The target is the RNA-binding protein KhpA from unclassified Candidatus Dependentiae.

Target sequence: MVEKLLEYLVKQLVTQPESVMVSSVEADGKCTIQVRVAQQDIARVIGSEGRILRSLRTMGGVSGALKNKEIVVEILK

Starting minibinder: DTAILKILDALRKSEEAMEEFVELAEEAIEYSEKNKDKDKVPIIVVILDKNNDVVGIGIEEIKKKDAPGNSFEVEDGLLKLVIAFDPELLKQ

This is the structural model for those sequences.
Amino acid sequence: MVEKLLEYLVKQLVTQPESVMVSSVEADGKCTIQVRVAQQDIARVIGSEGRILRSLRTMGGVSGALKNKEIVVEILK
Amino acid sequence: DTAILKILDALRKSEEAMEEFVELAEEAIEYSEKNKDKDKVPIIVVILDKNNDVVGIGIEEIKKKDAPGNSFEVEDGLLKLVIAFDPELLKQ
């Protein structure tokens, strides 16, 4: 499941992996995967010019397409 | 971690590579969770050329004691990047 893939990757990118939480909410016909990290790690997950977050969002989209489902990824603050 | 960052950056450049990576990664995670008690873990190997373009993606199973963590090595002018999917990394 892509939620666990994202959790796995994010935990390896951050300084406080124990604070990483990945959950999903289904509303309005789409699945939103919500990623929460320690505040000091938010910039790490976003990456320079948003490159890391964009890659994570693409992974969600690809997983959704394979499952015929709309999946979006967001970072909770 | 440098290996993960290089993999993510290379995958952004190719929709086909990203699709293959996601399929293999989800499969690896599912396998690892069903086989938590094995002394082996799945790894995904991503091969990059000198332009950081993906030229290969594969999945292997290796012993946990030999798992390199997230690593890279140069082989024949290609960059070999490894991600290991150890279920212990998902525990609190």
């Amino acid at each position: 499941m892509v939620e666990k893939l994202l959790e796995y990757l994010v935990k390896q990118l951050v300084t406080q992996p124990e604070s990483v939480m990945v959950s999903s909410v289904e509303a309005d016909g789409k699945c939103t995967i919500q990623v929460r990290v320690a505040q000091q790690d938010i910039a790490r997950v976003i990456g320079s010019e948003g490159r890391i977050l964009r890659s994570l969002r693409t992974m969600g989209g690809v997983s959704g397409a394979l499952k015929n489902k709309e999946i979006v990824v967001e970072i909770l603050k | 971690d440098t290996a993960i960052l290089k993999i993510l950056d290379a995958l952004r450049k190719s929709e086909e590579a990203m699709e293959e990576f996601v399929e293999l990664a989800e499969e690896a995670i599912e396998y690892s969770e069903k086989n938590k008690d094995k002394d082996k873990v799945p790894i995904i190997v991503v091969i990059l050329d000198k332009n950081n373009d993906v030229v290969g993606i594969g999945i292997e199973e290796i012993k946990k004691k030999d798992a390199p963590g997230n690593s890279f090595e140069v082989e024949d002018g290609l960059l070999k990047l490894v991600i290991a999917f150890d279920p212990e990394l998902l525990k609190q």

All structures and binding effects described here are predicted by computer, not measured in a laboratory.

What does L8F do in the binder's first helix? Predicted binding stays about the same, so the starting design is kept. Leucine touches target S55, while phenylalanine also reaches a hydrophobic patch of L9, L13, I52, L56 and M59. A backbone hydrogen bond to S55 disappears, which may offset the wider packing.

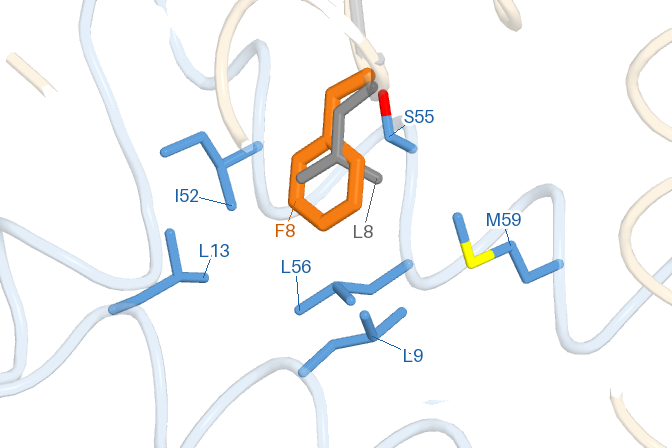
L8F beside target L9, L13, I52, S55, L56 and M59, with the old side chain gray, the new one orange and target residues blue. Dashes in these pictures mark polar contacts in a single prediction; the text counts only contacts that most of the models share.

How about R12L, one turn along? The modelled interface improves, and the mutation is carried forward. Arginine holds a positive charge close to target R51 and R54, whereas leucine lies against both and against S55. Relief of that repulsion probably explains the gain.

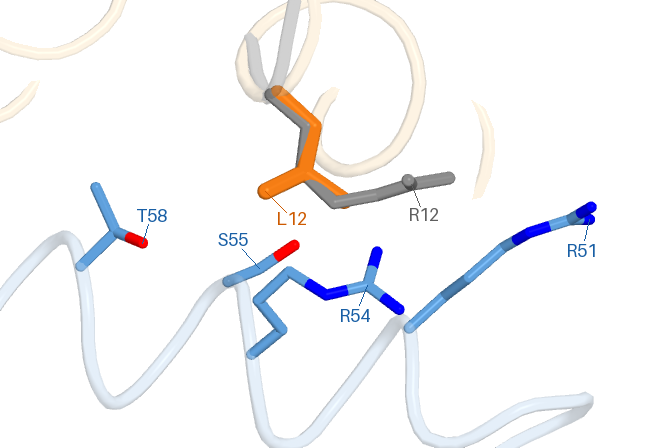
R12L beside target R51, R54, S55 and T58.

What happens with F85R in a binder loop? It performs much like the best design so far in silico and is not kept. The ring's contacts with target L5 and Y8 vanish, as does packing by binder L89 and L90. The contacts do not explain why this costs so little.

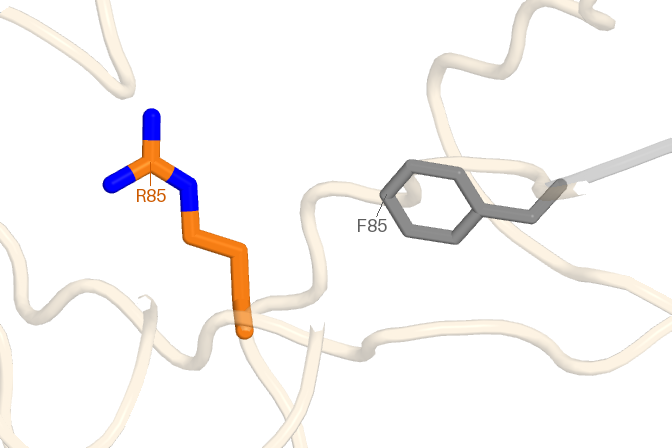
F85R, with the old binder laid onto the new pose.

What if one step combines I4V, L5V, E30K and L89Y? Expected affinity hardly moves, and none is adopted. In the first helix, V4 adds target L9 to its partners and V5 stays against target I52. Binder Y89 reaches target K11 as well as Y8, while position 30 has no lasting contact with either charge.

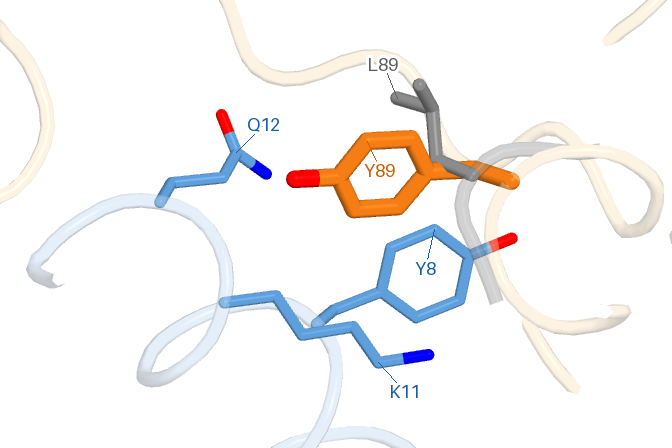
L89Y beside target Y8, K11 and Q12.

How do L12I, M18L, E30R and D86L fare together? They greatly underperform in silico. Binder I12 keeps target S55 but loses R51 and R54, perhaps because isoleucine branches closer to the backbone. Binder L18 retains target T58 and M59, and R30 and L86 only graze the target. No single mutation can be blamed.

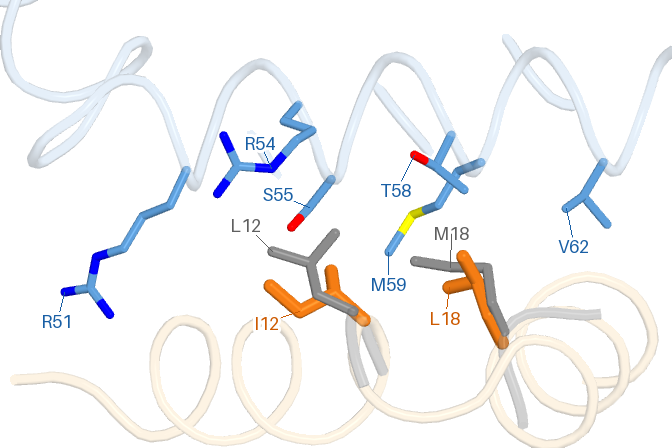
M18L and L12I beside target R51, R54, S55, T58 and M59.

What comes of L8F with E19T, A25G and A84E? The modelled interface improves greatly, and all four join R12L in the best design so far. Binder F8 spreads from target S55 onto L9, I52, L56 and M59. In the second helix, T19 keeps target L66 but loses V62, and G25 eases away from target L5. On a strand, E84 preserves a backbone hydrogen bond to target Y8. Burying the ring plausibly helps, but L8F alone was neutral in the starting design, so the credit belongs to the combination.

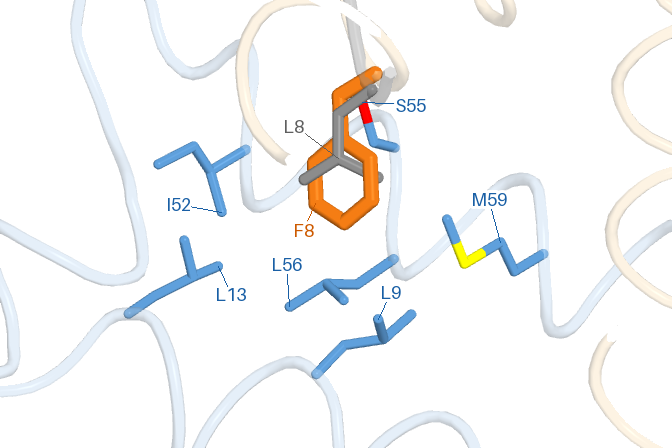
L8F among target L9, I52, S55, L56 and M59.

Where do L5I, F8Y, E26P and E33K lead? They are expected to reduce affinity sharply, and the binder can no longer be placed reliably. Binder E26 had hydrogen bonds to target S63 and the V2 backbone, plus a salt bridge to K67; proline cannot supply these and may distort the helix. E33K reverses a charge paired with target K4, and F8Y adds a hydroxyl at a greasy patch. Any of these could contribute.

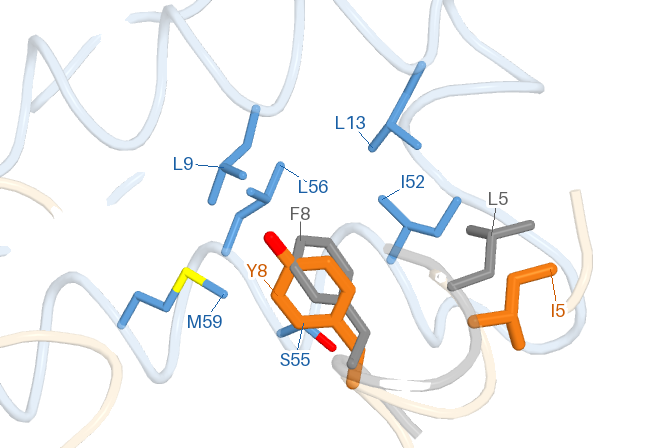
F8Y and L5I laid onto the earlier pose, near target L9, L13, I52 and M59.

What does E84P alone do to the strand? The modelled interface deteriorates badly. The backbone hydrogen bond to target Y8 survives, and only binder L5's contact with target L13 is lost. That explains little, though proline may strain the strand.

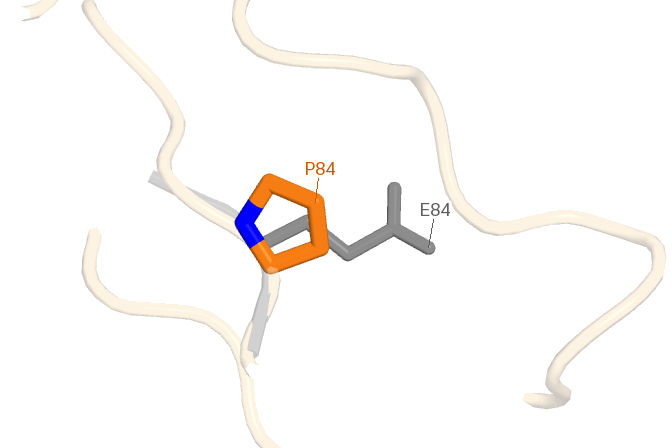
E84P, with no target residue near enough to draw.

How does the design respond to M18L, F21V, I29N and D86L? It falls far behind in silico, with no dependable bound arrangement. Before the change, binder M18 and F21 meet target M59, I29 covers target K4, L5 and Y8, and D86 makes a backbone hydrogen bond to Y8. Shrinking F21 and making I29 polar may undermine the second helix's hydrophobic face.

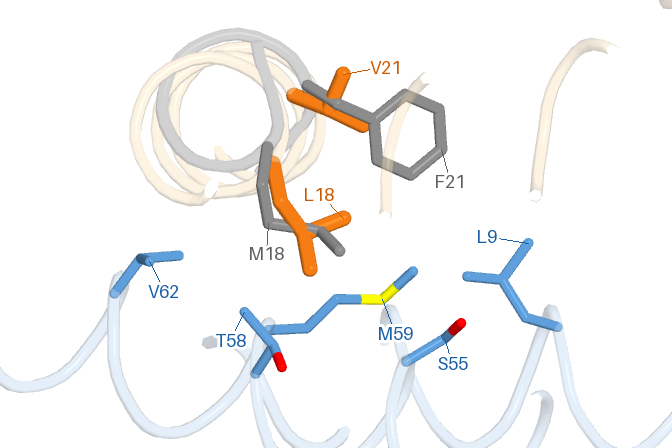
M18L and F21V laid onto the earlier pose, near target T58, M59 and V62.

What about L5T in the binder's first helix? Predicted affinity is essentially unchanged, and leucine stays. The smaller, more polar threonine only brushes target L13 and I52, suggesting that close packing from this position is dispensable.

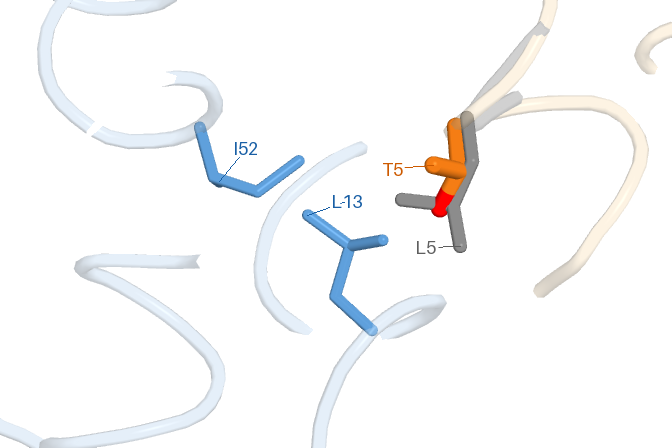
L5T beside target L13 and I52.

And D1S, at the binder's tip? The modelled interface holds steady, and the mutation is set aside. Aspartate skims target Q12, and serine skims Q12 and L13, so neither seems to contribute much.

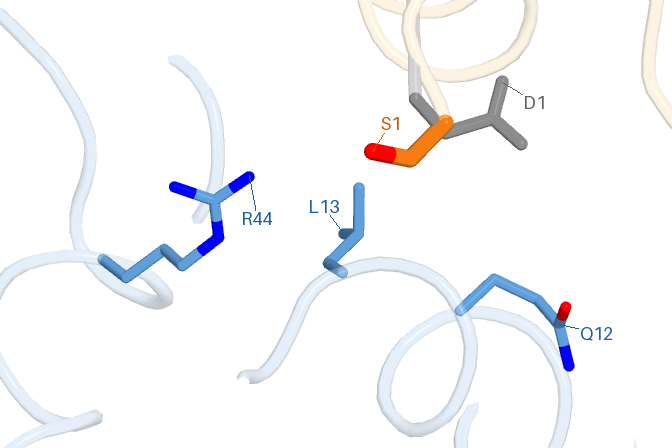
D1S near target Q12, L13 and R44.

What follows from F8V, M18L, F85Y and L89S? This step is expected to reduce affinity greatly. Valine is too short to cover the target patch that F8 occupies, and S89 nearly lets go of target Y8. Binder L18 loses target V62, while Y85 keeps the old ring's partners. Lost hydrophobic packing is a likely cause, despite some new contacts elsewhere.

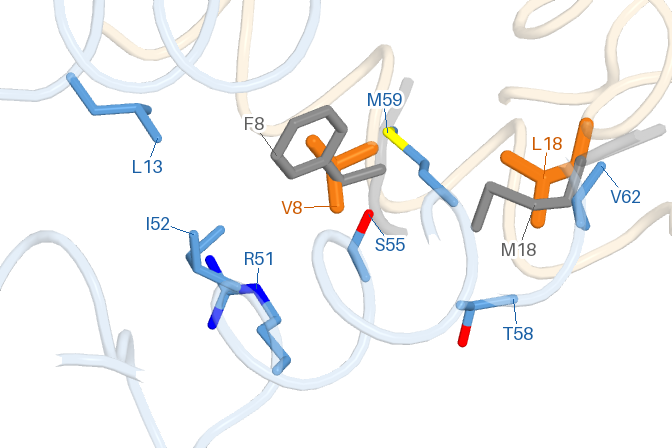
F8V and M18L near target I52, S55, T58, M59 and V62.

Does D1Y change anything? Yes, it underperforms by a wide margin in silico. Tyrosine settles against target L13, while binder L5 loses its contact there. Since L5T loosened that contact harmlessly, the exchange does not readily explain the drop.

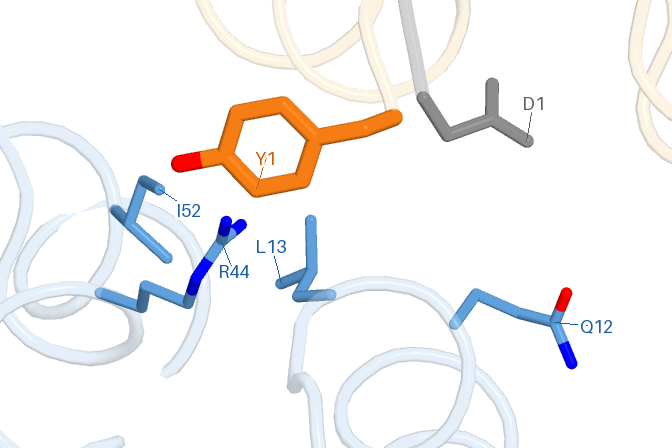
D1Y near target Q12, L13, R44 and I52.

What does G25F bring to the second helix? The modelled interface deteriorates severely. Where glycine just grazes target L5, the ring presses on L5, Y8 and L9. Meanwhile binder I4 and L5 lose target L13, and F8 loses target L56, suggesting that the added bulk shifts the first helix out of place.

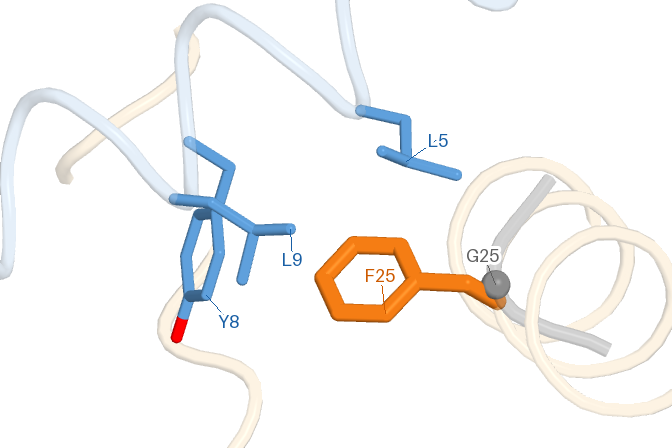
G25F beside target L5, Y8 and L9.

How does a step with F8W, L12F, E26D and E84K turn out? Predicted affinity drops steeply. Binder W8 still covers the hydrophobic patch and K84 keeps its backbone bond, but F12 loses target S55. Binder D26 retains the charge of glutamate yet loses the bonds to target V2, S63 and K67. Side-chain reach may therefore matter, although this step does not isolate it.

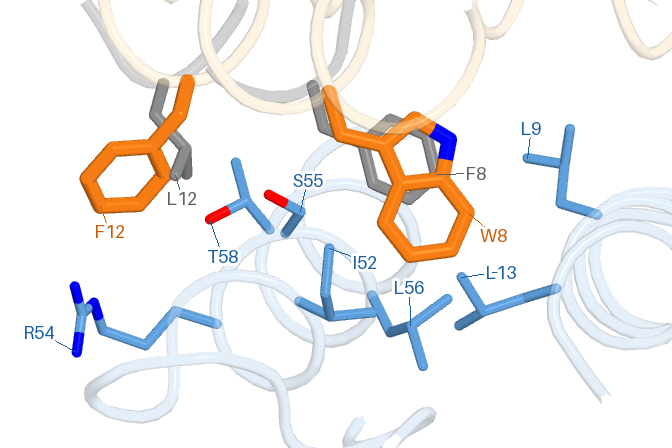
F8W and L12F near target L9, L13, I52, R54 and S55.

What is the effect of L5A, L12D, I29W and E84Y? They heavily underperform the best design so far in silico. Binder D12 hydrogen bonds to target S55 but forms no salt bridge with the nearby arginines. Binder A5 loses target L13, W29 loses target L5 and Y8, and E33 no longer pairs with target K4, while Y84 keeps its backbone bond. The scattered losses probably outweigh the new polar contact.

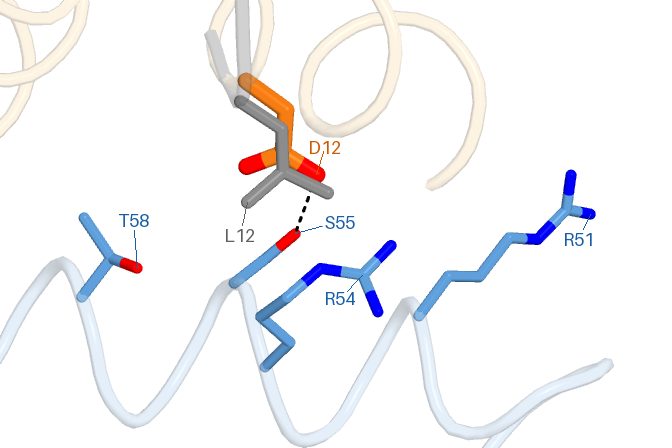
L12D beside target R51, R54, S55 and T58.

How does M18W fare in the second helix? It is expected to reduce affinity. Tryptophan keeps target T58 and M59 and trades V62 for S55. It may crowd its neighbours, since binder F8, L12 and F21 lose target I52, S55 and M59, respectively.

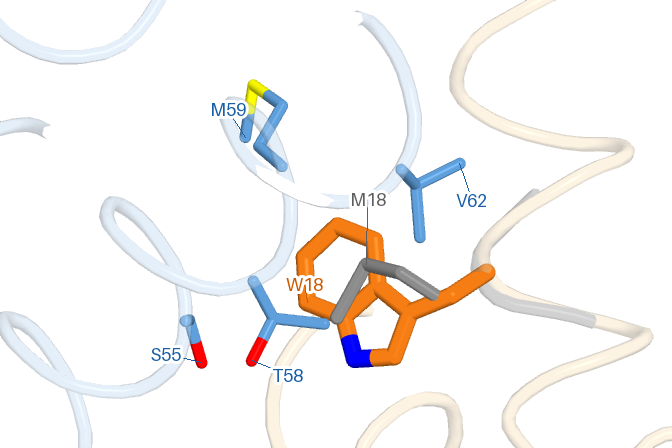
M18W beside target S55, T58, M59 and V62.

And what of F21R, a turn further on? The modelled interface deteriorates drastically, leaving the binder's placement uncertain. Phenylalanine rests against target M59, and a charged side chain is probably hard to accommodate in that nonpolar setting.

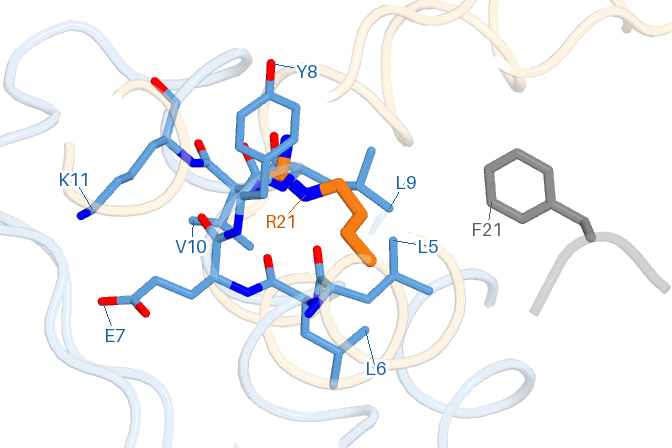
F21R laid onto the earlier pose, near target L5, Y8 and L9.

The best design overall carries L8F, R12L, E19T, A25G and A84E, and far outperforms the start in silico.

Final sequence: DTAILKIFDALLKSEEAMTEFVELGEEAIEYSEKNKDKDKVPIIVVILDKNNDVVGIGIEEIKKKDAPGNSFEVEDGLLKLVIEFDPELLKQ

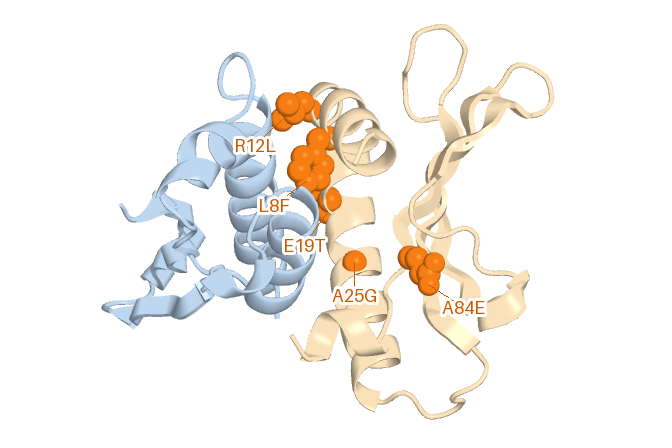
The final complex, with the target pale blue, the binder pale orange and side chains that differ from the start as orange spheres.

The predictions favor a binder whose first two helices present a fitted hydrophobic face. Binder F8, in combination with its accompanying mutations, covers target L9, I52, L56 and M59, and position 12 does better with leucine than arginine beside target R51 and R54. Binder M18, F21 and V22 surround target M59, while I29 meets target L5 and Y8. Glutamates at binder positions 26 and 33 complement target K67 and K4, and positions 84 and 86 make backbone hydrogen bonds to target Y8.

The predictions tolerate some change at binder positions 5 and 85. They disfavor large aromatic replacements at 1, 18 and 25, arginine at 21 and proline at 84. Evidence from combined mutations also argues, less directly, against shrinking F8 or replacing E26 and I29. Extra contacts alone are a poor guide, because a larger side chain can gain its own while its neighbours lose theirs.